# A nanobody for an acidic, helical site on a DUF6912 protein

The site on the DUF6912 family protein from Gleimia hominis posed a problem of mixed chemistry. Its helices carried acidic side chains right beside nonpolar ones, so a binder had to cover greasy surface without leaving charged groups cut off from water. All structures here were computed, and every statement about binding came from a prediction, not a measurement.

Target sequence: MRVFLPITAQELQLSTPPQREYYAPKADATGAADQEIAEYEATMEACLASLELIRDRGDFTRRCVLAVDLPNQGPIQWSDVVAILIDDPHVSSLVNAACQAQTQDAADKAVAALYNHLPLWYDISERERLIYQVGADL

Starting nanobody: EVQLVESGGGLVQAGGSLGLSCSASGLTVRYNYTGWYRQAPGKQREFVARIGLMGGTNYADTVKGRFTISRDNAKNTVYLQMNSLKPEDTAVYYCSSRSLLGKDYWGQGTLVTVSS

A model of the two together, with the target as the first chain:
Amino acid sequence: MRVFLPITAQELQLSTPPQREYYAPKADATGAADQEIAEYEATMEACLASLELIRDRGDFTRRCVLAVDLPNQGPIQWSDVVAILIDDPHVSSLVNAACQAQTQDAADKAVAALYNHLPLWYDISERERLIYQVGADL
Amino acid sequence: EVQLVESGGGLVQAGGSLGLSCSASGLTVRYNYTGWYRQAPGKQREFVARIGLMGGTNYADTVKGRFTISRDNAKNTVYLQMNSLKPEDTAVYYCSSRSLLGKDYWGQGTLVTVSS
């Protein structure tokens, strides 16, 4: 079963992925062909969770989500990860605005601004390259 | 200033139905996690239902198939339709919303009493 695990971009360098709440696409009776829509919705819920992680920790301002094929048992390993979804660098200013928000109005506007920004999809084989890019931007 | 105002509570017979509303001001329900909790006398507050950013819904096992959460973004309102009510559903029902700011907002609650 494919799920979407919220992380921060800095966590890409960890020896194992963080073990935390993830978001599964809903099996919906409204359409057998709706798997792409369900994955999109789960991805965007995970993106909001990633935004909260970044804000809480003061981490690098690009939302990051792992697409994971869940193992039958045990913790998630990097071998279970199929893709890394990470914000385009041009979105970083919007993520920073969300991290800086101090009023509910500013928070709502910041989430609204990110609402339609789908992160870029990278195959897991690109993990080492993405780690390097994040380190260079720090 | 964030306010969540519940309405629609009351007395209903077992097997009956009741609809609750949560009207929000100072917070946009579309961009926040908004849901329902309940607290029976002498018990801990428990989760009932939540609706996510993209409209995904979650329910406590005790209410699955009987309760439906929905959202009207134009009215900035979240609803809880409760069907097949049982005496065990008697509680004060609270609307709650979790903000990106890390704050949890709560309404004052609306009493639902289910009589046999």

Residues were numbered sequentially along each chain, not by an antibody scheme. Each design was made from the best design so far and compared with it.

## CDR3 and the start of CDR1

With L101P in CDR3, the binder was predicted to bind far less avidly. L101 had rested against target A101, Q102, T103 and A107, and the proline variant could not be placed with confidence. Proline has less reach and restricts the backbone, either of which may have spoiled the fit. The starting design was retained.

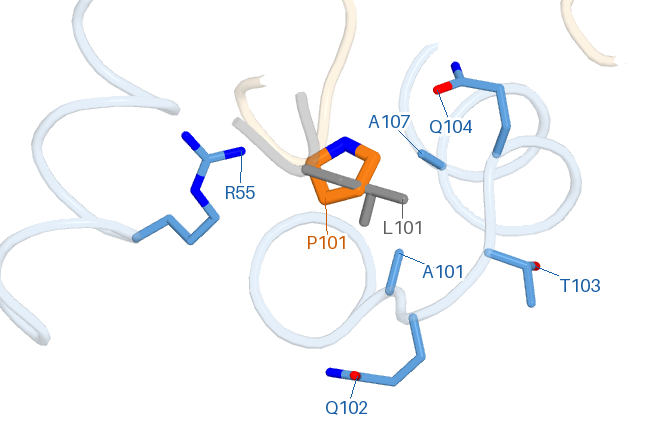
L101P is shown near target A101, Q102, T103 and A107, with the old side chain gray, the new one orange and target residues blue. Only one of the repeated predictions is pictured each time, with dashes for its possible hydrogen bonds; the discussion ignores those that don't recur across predictions.

Our model suggested that G26M and L27V, made together in CDR1, hindered recognition of the target. Position 26 still only grazed target Q104, position 27 still lay against it, and binder Y105 gained packing there. These contacts did not explain the decline, and neither swap was kept.

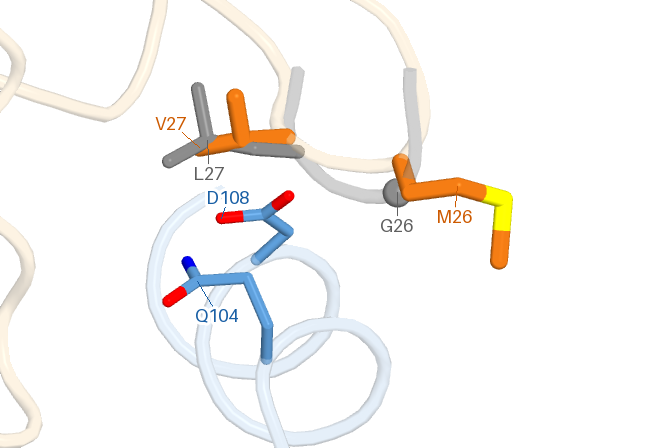
G26M and L27V are shown with target Q104 and D108.

With L100F present in CDR3, the binder's hold was expected to loosen. L100 had sat among target L51, E52, R55, A98 and A107, with a backbone hydrogen bond to R55. Phenylalanine kept most of this but traded A107 for V111. The ring perhaps suited the hollow less well, and leucine stayed.

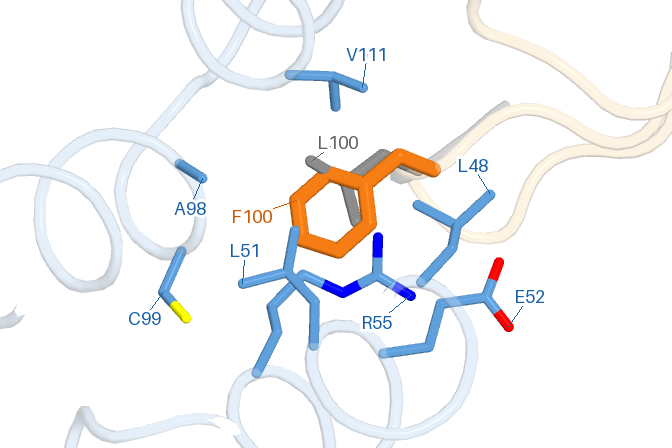
L100F is shown among target L51, E52, R55, A98 and V111.

The design carrying G26T in CDR1 was predicted to bind far less avidly and was dropped. Glycine had hardly reached target Q104, yet threonine left no reliable pose. The position may have needed a backbone shape that glycine adopts more easily than other residues.

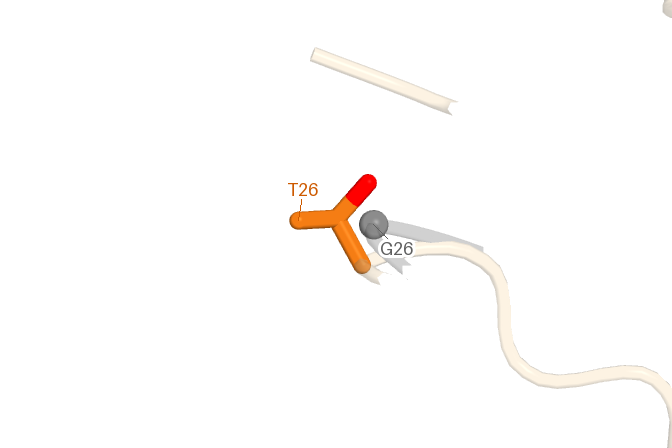
G26T is laid onto the earlier design's pose, with no target residue close enough to draw.

## CDR1, CDR2 and CDR3 around the rim of the site

Modelling suggested that Y31K in CDR1 greatly hindered recognition. The tyrosine had covered target V111, A112 and Y115, whereas the lysine variant found no convincing placement. A flexible, charged chain was probably a poor substitute for a ring on this largely nonpolar patch, and Y31 remained.

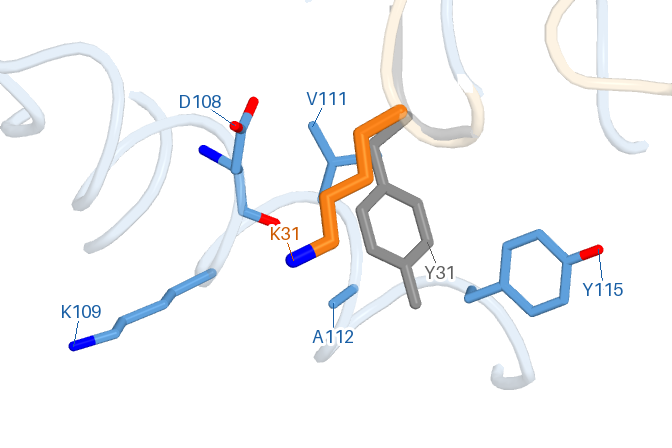
Y31K is laid onto the earlier design's pose beside target D108, V111, A112 and Y115.

Once G55R was present in CDR2, the predicted hold loosened sharply. Binder G55 had only brushed target E45, and with arginine the pose became uncertain. Lost backbone freedom or added bulk may have outweighed any attraction to the glutamate. The swap was discarded.

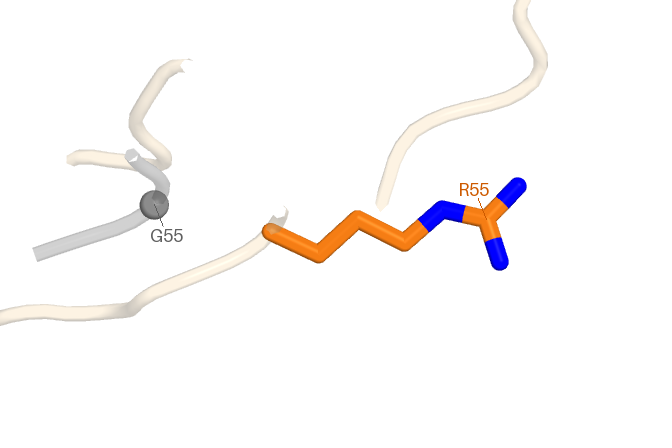
The binder's G55R swap is shown with no target residue near enough to draw.

With L101Y in CDR3, the binder was expected to bind far less avidly. The leucine's packing against target A101, Q102, T103 and A107 gave way to a complex that could not be modelled reliably. Taken with the proline result, this suggested a spot sized for leucine, which was retained.

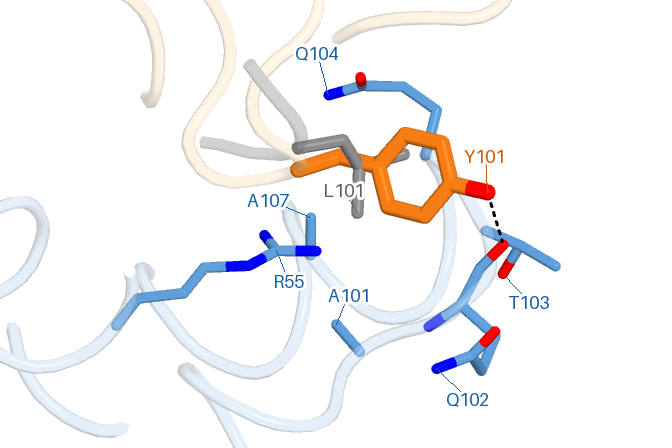
L101Y is shown with target A101, Q102, T103, Q104 and A107.

## CDR1 and CDR2 along the target helices

Our model suggested that Y33K in CDR1 greatly enhanced recognition. Tyrosine had hydrogen-bonded to target E45 and leaned on L48. Lysine gave up those contacts for a salt bridge with target E52, and pairing opposite charges probably served this acidic helix better. This became the best design so far.

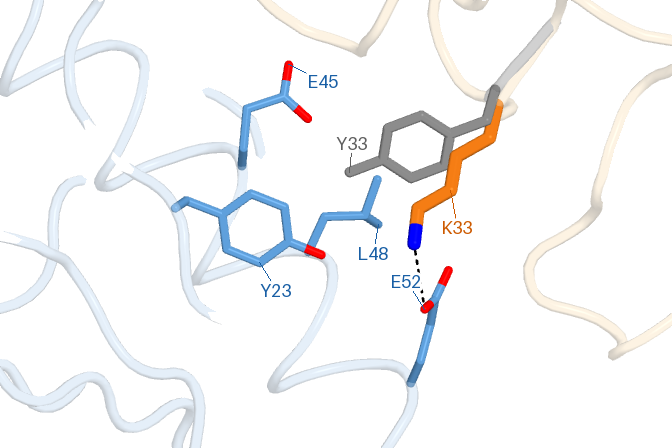
Y33K is shown with target Y23, E45, L48 and E52.

With L53P added in CDR2, the binder's hold was predicted to loosen greatly. L53 had made a backbone hydrogen bond to target E45 and touched Y115. Proline met target L48 instead, while binder Y31 picked up contact with Y115. Proline has no amide hydrogen to donate, which plausibly cost the bond, and the swap was rejected.

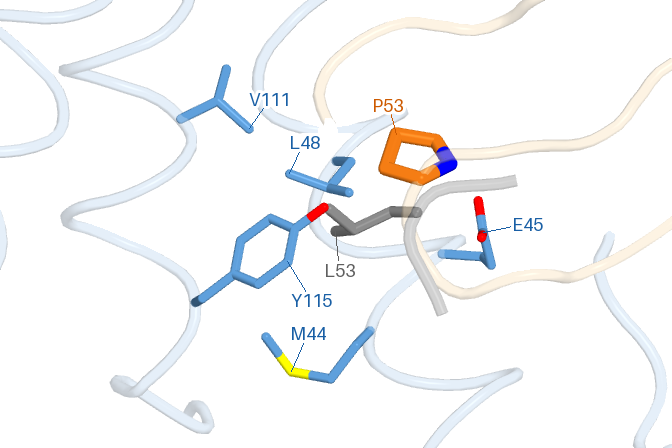
L53P is shown with target M44, E45, L48 and Y115.

Carrying both Y31L and N32T in CDR1, the binder was computed to bind far less avidly. Y31 had lain across target D108, V111 and A112, and N32 had hydrogen-bonded to target Q104 and D108. No trustworthy pose emerged for the variant. Losing the ring, the amide or both could have been responsible, and neither swap went forward.

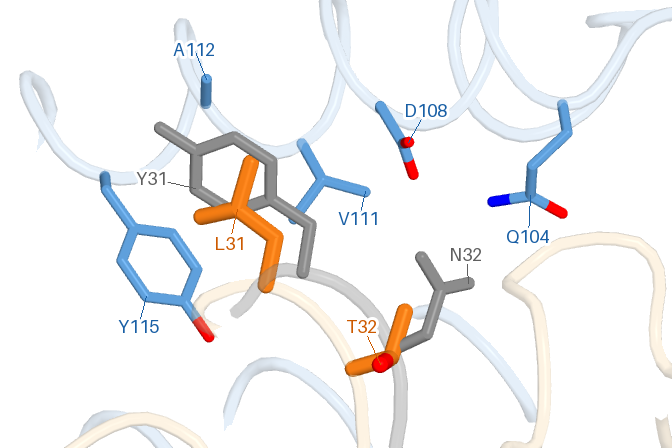
Y31L and N32T are shown with target Q104, D108, V111, A112 and Y115.

The model indicated that G52L in CDR2 enhanced recognition. Glycine had scarcely met target E45, whereas leucine packed against it. Even glutamate has a nonpolar stem, and leucine may have filled a gap beside it. This design, carrying Y33K and G52L, became the best so far.

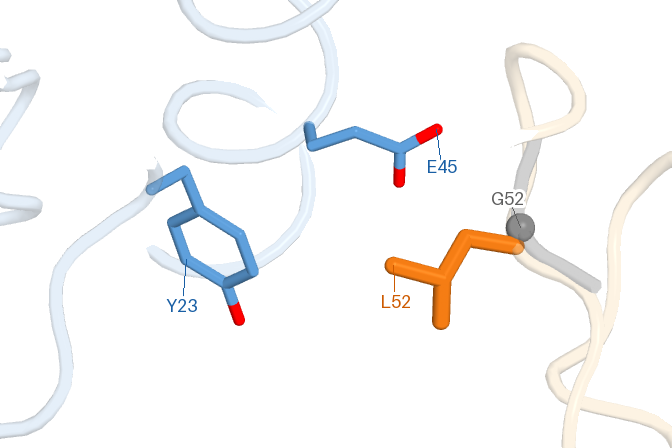
G52L is shown beside target Y23 and E45.

## CDR3 and the tip of CDR2

With K103I present in CDR3, the binder's hold was expected to stay about the same. Neither lysine nor isoleucine made lasting contact with the target, which probably explained why removing the charge mattered so little. The swap was not carried forward.

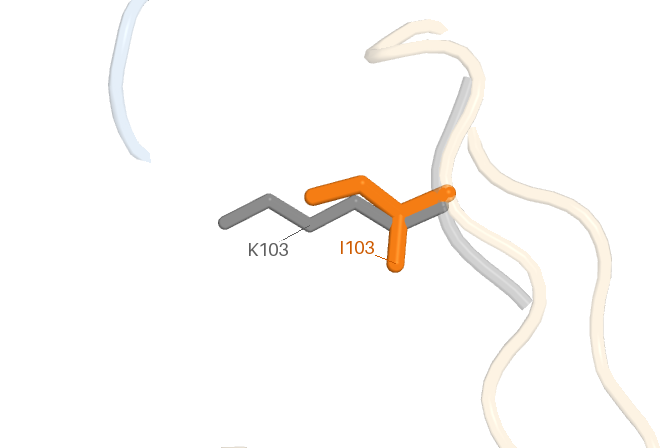
K103I is shown with no target residue close enough to draw.

With M54F in CDR2 and R98Y in CDR3, the binder was predicted to bind more avidly. F54 kept methionine's contacts with target E41, M44, E45 and Y115, including the backbone hydrogen bond to E45, but no longer reached Y40. Binder Y98 just grazed target E52, where arginine had made no steady contact, and binder L100 lost its packing on target E52 and A107. The rigid phenyl ring may have fitted its patch better, but the gain could not be assigned to either swap alone. Both joined the best design so far.

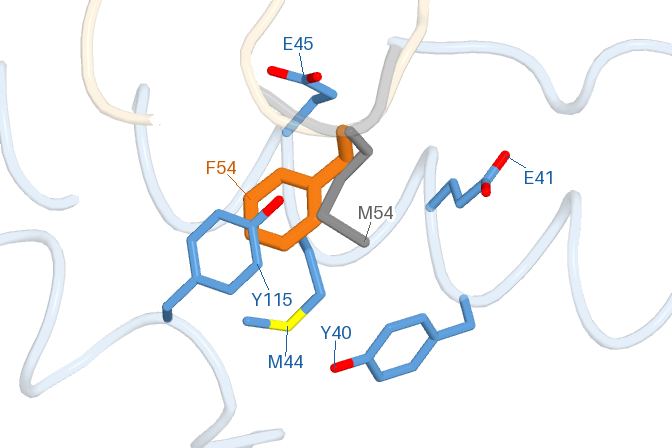
M54F is shown with target Y40, E41, M44, E45 and Y115.

Our model suggested that F54S severely hindered recognition. Serine kept the backbone bond to target E45 and added another hydrogen bond to it, but lost target M44 and Y115. Nearby, binder R30 gained a hydrogen bond to Y115 as binder L53 lost its own, and packing shifted around target D108 and E52. The new polar contacts apparently could not repay the lost nonpolar cover, and F54 stayed.

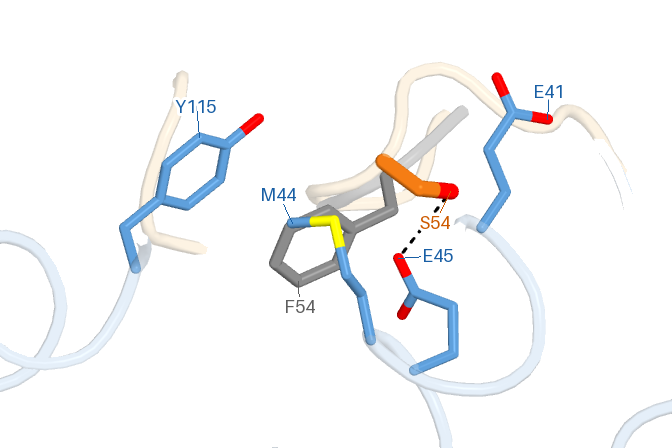
F54S is shown with target E41, M44, E45 and Y115.

When L100F was introduced into this newer background, the predicted hold loosened. Phenylalanine kept leucine's contacts with target L51, R55, A98 and V111 and added E52 and A107, but binder Y105 stopped packing against target Q104. The larger ring may have nudged the rest of CDR3 out of place. Leucine was again retained.

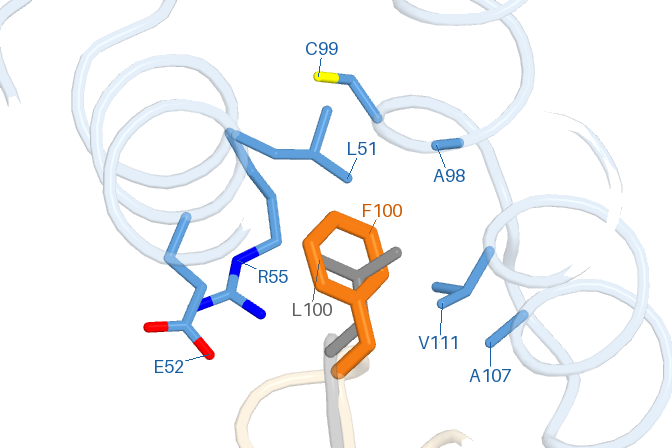
L100F is shown among target L51, E52, R55, A98, A107 and V111.

With F54L in CDR2, the binder was expected to bind far less avidly, and the swap was dropped. Leucine reached target Y40, E41, M44 and Y115 and kept the backbone bond to E45, but no longer packed against that glutamate. Binder R30 and L100 gained contacts, while Y105 lost its packing on target Q104. These shifts only partly explained so large a decline. Branched leucine perhaps lay along the helix less snugly than methionine or phenylalanine.

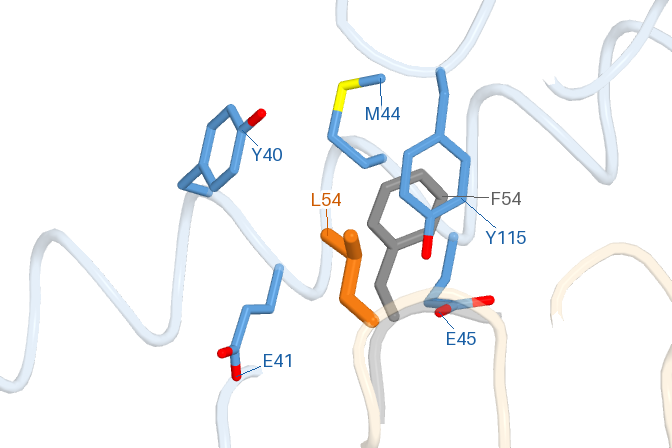
F54L is shown with target Y40, E41, M44, E45 and Y115.

The model suggested that L53P, now flanked by binder L52 and F54, hindered recognition. Proline still touched target L48 but lost the backbone hydrogen bonds to target E45 and Y115. The backbones of binder G55 and R30 took up those respective partners, which may have softened the loss, while binder L100 stopped packing against target R55. L53 was kept.

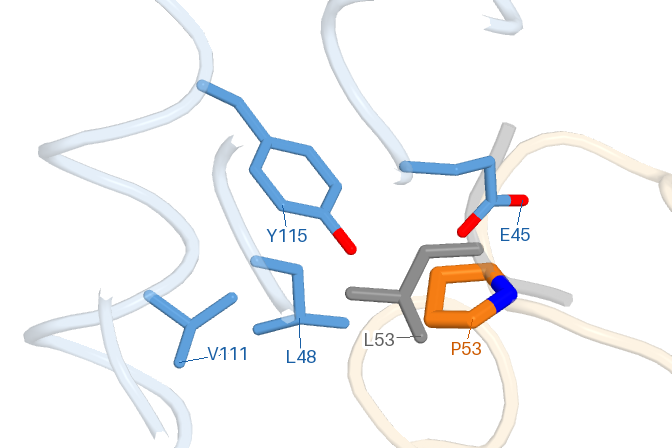
L53P is shown with target E45, L48, V111 and Y115.

## The whole interface

The best design overall carried Y33K, G52L, M54F and R98Y. It was predicted to bind far better than the starting nanobody, and its interface was modelled with confidence.

Final sequence: EVQLVESGGGLVQAGGSLGLSCSASGLTVRYNKTGWYRQAPGKQREFVARILLFGGTNYADTVKGRFTISRDNAKNTVYLQMNSLKPEDTAVYYCSSYSLLGKDYWGQGTLVTVSS

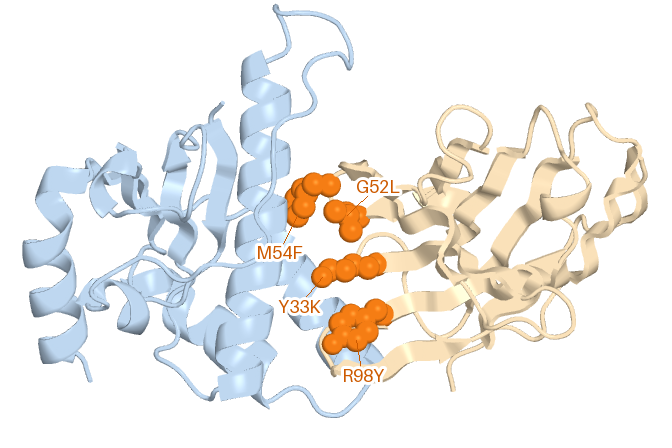
The final complex is shown with the target pale blue, the binder pale orange and side chains that differ from the start as orange spheres.

Along the acidic helix, the predictions favored a lysine at binder position 33 to pair with target E52 and a leucine at binder position 52 against target E45. They also favored a backbone at 53 able to hydrogen-bond to E45. At binder position 54, phenylalanine spanning target E41, M44, E45 and Y115 was much preferred to serine or leucine, although its advantage over methionine was never separated from R98Y.

Elsewhere, the predictions favored keeping the binder's aromatic Y31 over target V111, A112 and Y115, and its medium-sized nonpolar L100 and L101 in CDR3. Binder T28, N32, S99 and Y105 supplied the modelled hydrogen bonds around target Q104 and D108, though none was changed on its own. The swaps to avoid, by these predictions, were proline at binder positions 53 or 101, aromatic rings at 100 or 101, lysine at 31, and the larger residues tried in place of G26 and G55, even though those glycines hardly touched the target.